User: The target is a FeoA family protein from Methanococcales.

Target sequence: MESLSNKSPGTYTVLNMNGDFKKLCELGIRIGSKITIISSNIDPMIIRVGNSKIAIGKEIANYILVE

Starting binder sequence: GPSSPITVILPIEKGDKKSIEKAKKFFEKFLENLKEEGEEDEDLKVKVIIIDKDGGVVKIADPVPLSELEEVFEEILKELQ

In silico complex, binder last:
């Protein structure tokens, strides 16, 4: 189980979230969600959740634990 | 179909010059990433959402074309000083 901020491009499943980010849940980021990392070598990261592209900072991505 | 908007989530503390400067740098890197991917076009829209340190929503801007994004971003920063 590692934070999303340390992952390379690929598709991961959210296992846990450290923090209460109501807006992220509204965007479909919650336990069990699939997250595809498109670009992660620079900050911000670009991810895809469902049909949405989201640019998030690695500080926020650090709270999202994936496998 | 048309490109889906990209949602950019920015943590900014109102009145905090350091967080505002970090947000400016984050925004510059975001624009550079769009160029590197070769995906920016005139139809691409960007939606900016500002959150505070507790994850609460401070501001949600409507999606705007890339050509208007810098102006919208500067207006948002003016409100958060």
């Amino acid at each position: 189980m590692e934070s999303l901020s340390n992952k390379s491009p690929g598709t991961y499943t959210v296992l846990n979230m450290n923090g209460d980010f109501k807006k992220l849940c509204e965007l479909g980021i919650r336990i069990g969600s699939k997250i595809t990392i498109i670009s992660s070598n620079i900050d911000p990261m670009i991810i895809r959740v469902g049909n949405s592209k989201i640019a998030i900072g690695k500080e926020i991505a650090n709270y999202i634990l994936v496998e | 179909g048309p490109s889906s908007p990209i949602t950019v989530i920015l943590p900014i503390e109102k009145g905090d010059k350091k967080s505002i400067e970090k947000a400016k740098k984050f925004f510059e890197k975001f624009l550079e990433n769009l160029k590197e991917e070769g995906e920016e076009d005139e139809d691409l829209k960007v939606k900016v959402i500002i959150i505070d340190k507790d994850g609460g929503v401070v501001k949600i801007a409507d999606p705007v074309p890339l050509s208007e994004l810098e102006e919208v971003f500067e207006e948002i920063l003016k409100e958060l000083q």

Expert: Every structure and change in binding described here is computed, not measured.

User: Would the K29Y variant be predicted to engage the target better than the starting design?

Expert: No, the starting design is predicted to bind better and remains the working design. K29, in the binder's first helix, only grazes target D43 and P44. Tyrosine reaches target I42, but binder N33 loses that same residue, and other contacts shift. Losing a positive charge near the acidic D43 may be part of the cost.

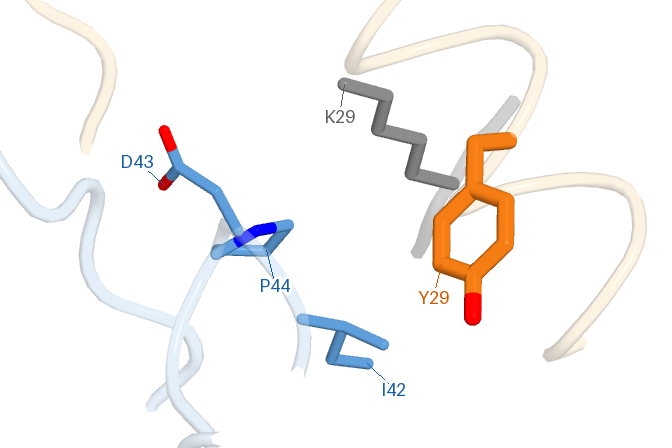
K29Y beside target I42, D43 and P44, with the old side chain gray, the new one orange and target residues blue. In every panel, a dashed line is a polar contact in that particular model; some don't hold up in repeat predictions, and the text doesn't count them.

User: Tell me plainly whether K29L helps or harms predicted binding.

Expert: It harms it, so K29 stays. Leucine just brushes target D43 and adds no contact. Both uncharged replacements fare worse, which suggests that lysine's charge is useful even without a salt bridge.

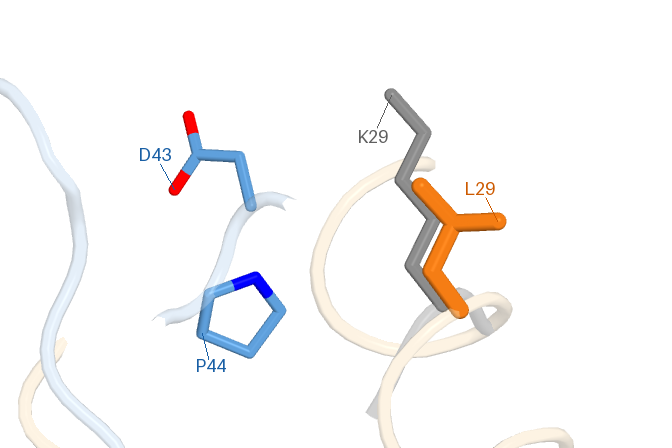
K29L with target D43 and P44.

User: Does P11M leave the binder's predicted affinity intact?

Expert: No, predicted affinity actually increases greatly, and P11M enters the working design. In the binder's first strand, proline rests against target I60, while methionine reaches both I60 and Y63. Binder I9 gains a backbone hydrogen bond to target G57 and trades target I54 for I60, and binder T7 meets target L27. A flexible nonpolar side chain probably suits this greasy patch of target helix, and removing proline may let the strand pair more fully.

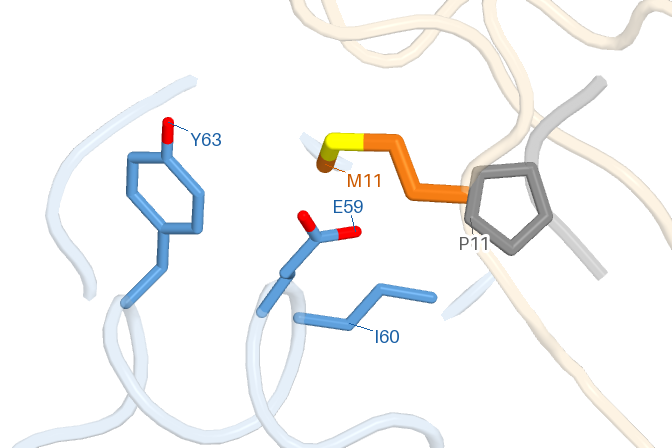
P11M with target E59, I60 and Y63.

User: Does L10A/M11A/G55L strengthen the binder's modelled hold on the target?

Expert: No, predicted binding gets far weaker, and the mutations are dropped. Beforehand, binder M11 lies against target I60 and Y63, its neighbor L10 skims target I60, and G55, in a binder loop, sits at the edge of target D20 and F21. The variant cannot be placed reliably on the target, so its contacts are unknown. Shortening M11 is a plausible cause, but this step cannot separate the three changes.

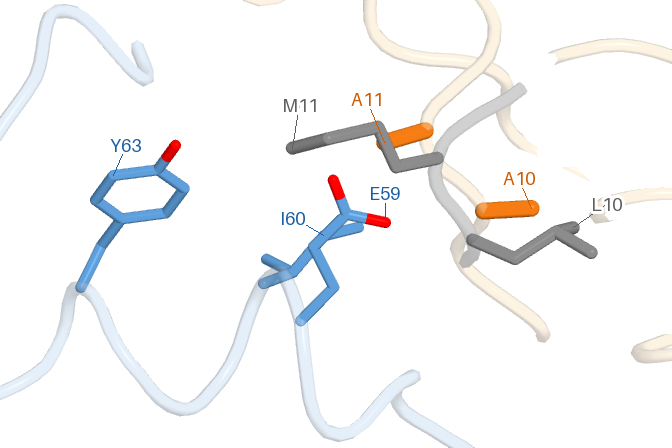
L10A and M11A with target E59, I60 and Y63.

User: Would you expect N33Y to loosen the binder's hold?

Expert: No, it is predicted to tighten it greatly, and it is carried forward. In the binder's first helix, asparagine leans on target I42, whereas tyrosine settles against I46 in a target strand. Elsewhere, binder I9 gains target K23 and binder V8 eases away from target A55. The aromatic ring probably covers this nonpolar surface better than a small polar amide can.

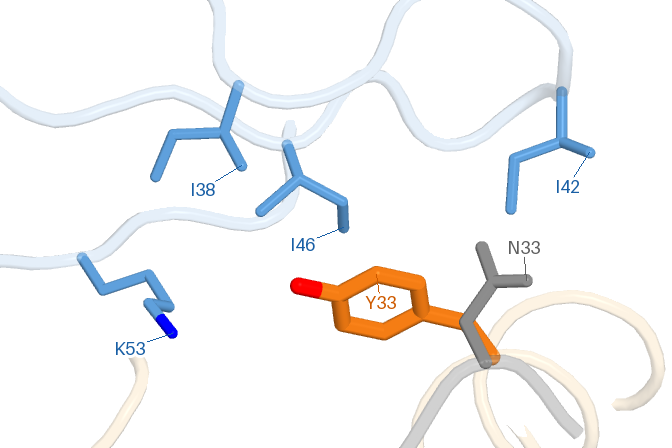
N33Y with target I38, I42, I46 and K53.

User: Should I expect I9L to boost binding?

Expert: No, expect essentially no change, so the working design keeps I9 at this step. Leucine preserves the backbone hydrogen bonds to target A55 and G57 and the contacts with target I56 and I60, but gives up K23 and L27. Target L27 also exchanges binder T7 for I49. Either isomer seems able to fill this nonpolar site.

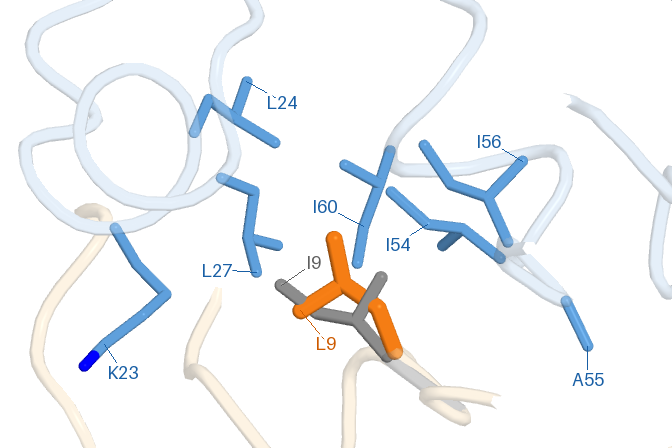
I9L with target K23, L24, L27, I54, A55, I56 and I60.

User: Would the predictions prefer I6L over the working design for engaging the target?

Expert: No, the working design is predicted to bind better, and I6 stays. At this first-strand position, leucine keeps isoleucine's contact with target K53 and adds I54. Some contacts appear elsewhere, but binder E39 loses its salt bridge to target K53, and binder I9 loses target K23. Those losses do not clearly explain the decline; isoleucine's branched shape may simply suit the strand better.

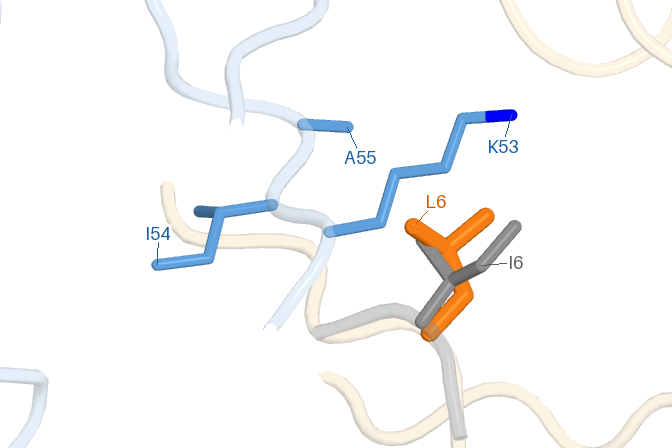
I6L with target K53, I54 and A55.

User: Plainly, does P5W/V8M/K22A help or harm computed binding?

Expert: Neither, really, and none is kept. Binder position 5, in a loop, only brushes target K53 as either residue, and the same holds for strand position 8 and target A55. Alanine at 22, in the first helix, removes a faint contact with target E59. The larger side chains apparently find nothing more to grip.

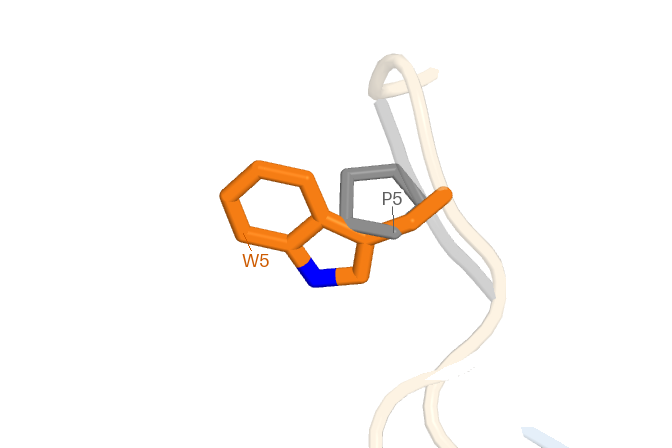
P5W, with no target residue near enough to be drawn.

User: Does I60E in the binder leave predicted affinity intact?

Expert: Yes, predicted affinity is intact but no better, so the mutation is left out. Isoleucine in the binder's third strand hardly reaches target K23. Glutamate forms a salt bridge with that lysine, while binder I9 loses touch with it. The charge pair may do little more than repay the cost of drawing both groups away from water.

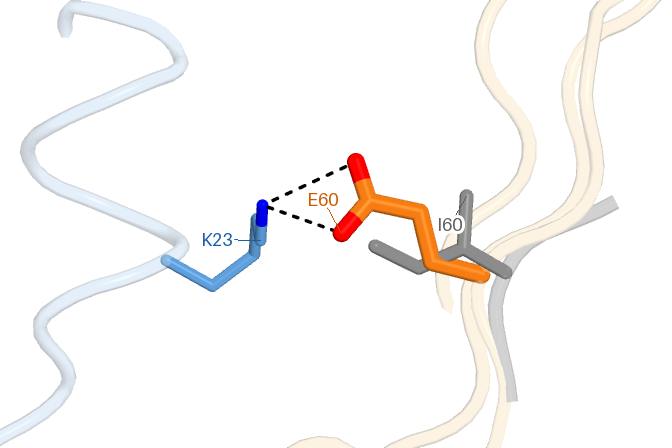
Binder I60E with target K23.

User: Is E39F predicted to strengthen the binder's hold?

Expert: No, predicted binding stays roughly where it is, and E39 remains. The glutamate, in a binder loop, forms a salt bridge with target K53, whereas phenylalanine finds no lasting partner. Binder I49 picks up target L27. The salt bridge therefore looks dispensable.

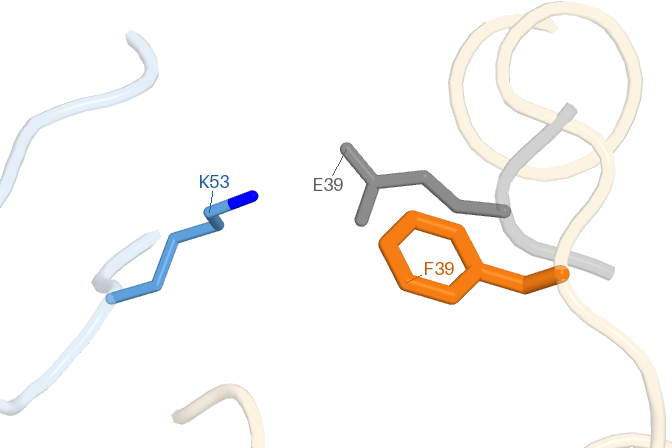
E39F with target K53.

User: Would you expect I51M to loosen the hold on the target?

Expert: No, the modelled hold is about the same, and the working design is unchanged. I51, in the binder's second strand, touches target F21 and I60. Methionine keeps F21 and swaps I60 for target K23, while binder I9 loses target K23 and L27. This looks like contact being redistributed without net gain.

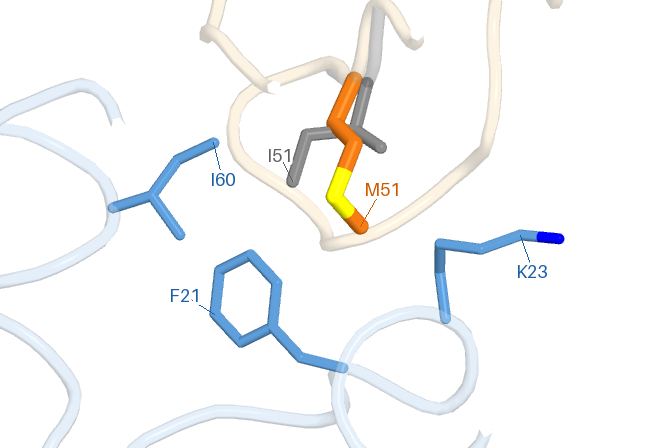
I51M with target F21, K23 and I60.

User: Should I expect a boost in binding from I9Y/M11F/E39L?

Expert: No, expect a steep decline, so the set is discarded. Binder Y9 retains isoleucine's contacts and backbone hydrogen bonds and adds target L24. F11 touches target E59 as well as I60, L39 gives up the salt bridge to target K53, and binder T7 loses target L27. The contacts alone do not explain so large a drop. Since E39F removes the same bridge harmlessly, crowding by the rings at 9 or 11 is a reasonable guess, though neither is tested alone.

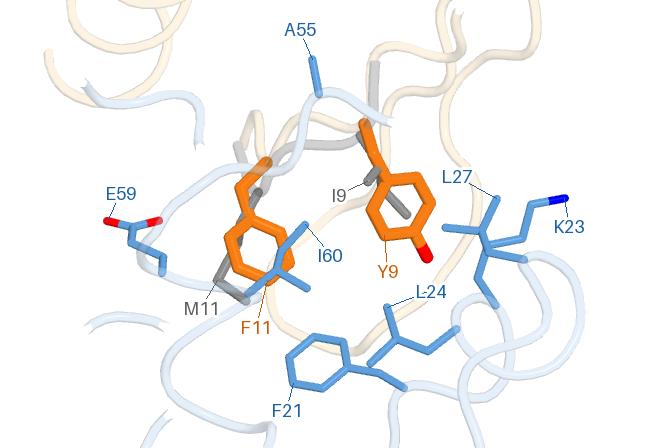
I9Y and M11F with target F21, K23, L24, L27, A55, E59 and I60.

User: Would Y33M be favored over the working design in the predictions?

Expert: No, the working design has the better predicted binding, and Y33 stays. Methionine still meets target I46 and adds I42. Binder M11 regains target Y63, while binder I9 and E39 lose target K23 and K53, respectively. With both asparagine and methionine behind tyrosine, the site seems to favor a broad, rigid ring over nonpolar character alone.

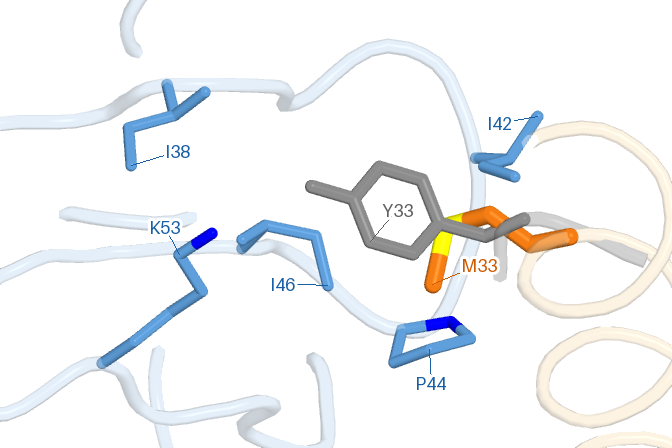
Y33M with target I38, I42, P44, I46 and K53.

User: Tell me plainly whether T7I/I9L/F26Q is expected to help or harm binding.

Expert: It helps predicted binding, and all three mutations join the working design. In the first strand, I7 keeps threonine's backbone hydrogen bonds to target K53 and A55, while its side chain meets target I54 instead of L27. L9 keeps its backbone pairing and target I56 and I60, but leaves K23 and L27.

In the first helix, F26 lies across target D43, P44, I56 and G57. Glutamine stays against D43 and P44 and donates hydrogen bonds to target D43 and E59. An amide plausibly suits these acidic residues, as isoleucine suits the nonpolar I54. I9L alone is neutral, which points toward the other mutations or the combination, but their shares are unknown.

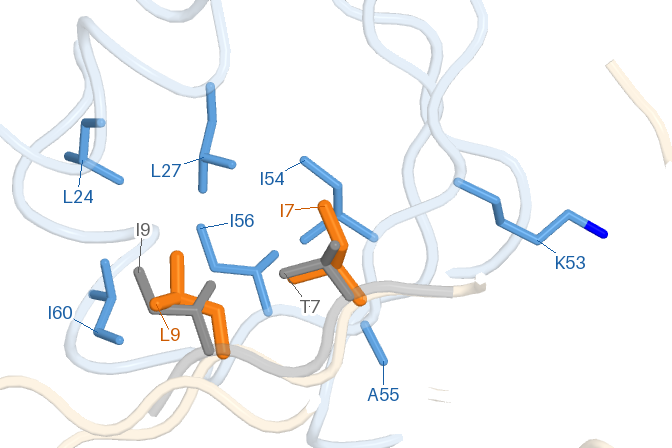
T7I and I9L with target L24, L27, K53, I54, A55, I56 and I60.

User: Does F30Y leave the computed affinity intact?

Expert: Yes, computed affinity holds about level, and F30 is retained. Either ring, projecting from the binder's first helix, covers target P44 and A55. Tyrosine also reaches target I46, while binder E39 loses its bridge to target K53. The shared ring probably does the useful work.

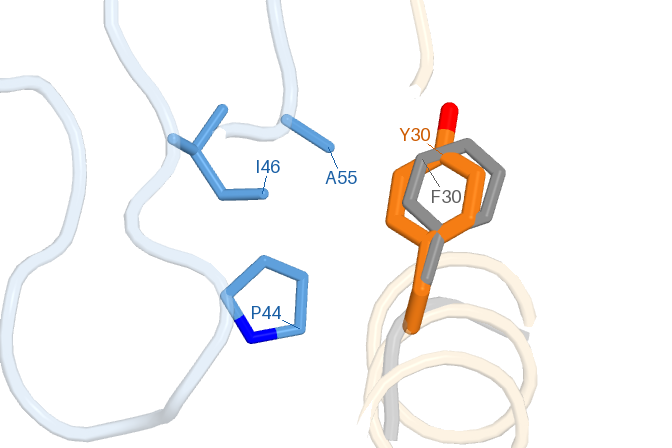
F30Y with target P44, I46 and A55.

User: Does M11L/I51L/I60L strengthen the binder's predicted grip?

Expert: No, predicted binding hardly moves, and the set is not adopted. Each leucine repeats its predecessor's contacts: binder 11 with target E59 and I60, binder 51 with target F21, K23 and I60, and binder 60 faintly with target K23. Added contacts elsewhere, including binder L9 with target I54, bring no evident benefit. Taken together, these similar-sized nonpolar replacements appear equivalent.

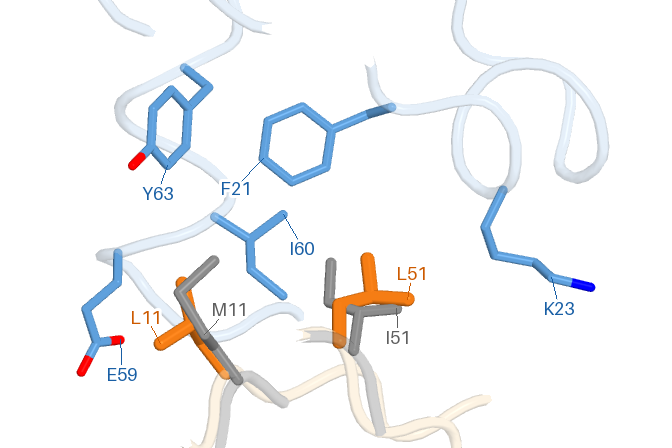
M11L and I51L with target F21, K23, E59, I60 and Y63.

User: Should I expect I49T to improve binding?

Expert: No, expect much the same binding, so I49 stays. From the binder's second strand, both isoleucine and threonine rest against target K23. A flexible lysine, with its nonpolar stem and charged tip, can probably accommodate either neighbor.

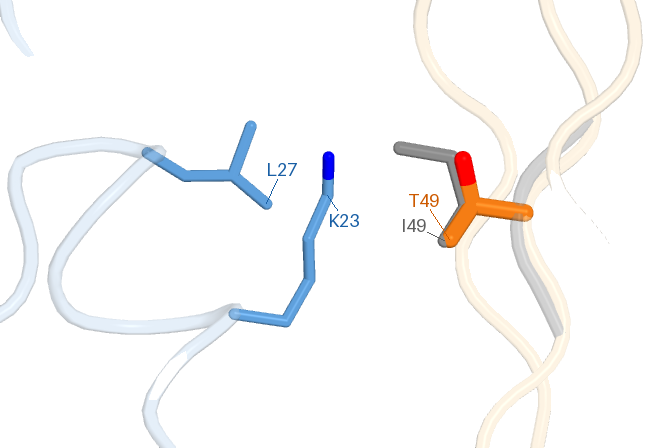
I49T with target K23 and L27.

User: Which design comes out best overall?

Expert: The one carrying T7I/I9L/P11M/F26Q/N33Y. It is predicted to bind far better than the starting design, and its interface is modelled with confidence.

Final sequence: GPSSPIIVLLMIEKGDKKSIEKAKKQFEKFLEYLKEEGEEDEDLKVKVIIIDKDGGVVKIADPVPLSELEEVFEEILKELQ

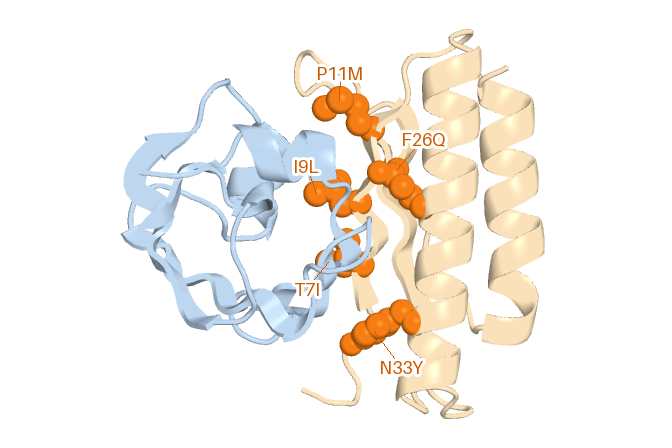
The final complex, with the target pale blue, the binder pale orange and side chains that differ from the start as orange spheres.

User: What does this target want from a binder?

Expert: The predictions favor a binder strand that pairs with the target's backbone at K53, A55 and G57, through binder positions 7 and 9. Along it they favor medium-sized nonpolar side chains: isoleucine at 7 against target I54, leucine or isoleucine at 9 against target I56 and I60, and methionine at 11 against the target helix around I60. Leucine also appears acceptable at 11.

From the binder's first helix, they favor tyrosine at 33 over target I42 and I46, with an aromatic ring at 30 over target P44 and A55. Glutamine at 26 supplies hydrogen bonds to target D43 and E59, although its support, like that for I7, comes only from a combined step. Binder 51 covers target F21 with any of the nonpolar side chains tried.

The predictions argue against proline at binder 11, leucine at 6, asparagine or methionine at 33, and replacing K29 with tyrosine or leucine. Less certainly, because other mutations accompany them, they disfavor alanine at 10 and 11 and aromatic rings at 9 and 11. Adding a salt bridge to target K23 or removing the one to target K53 makes little predicted difference, while the largest predicted gains come from well-fitted side chains at binder 11 and 33.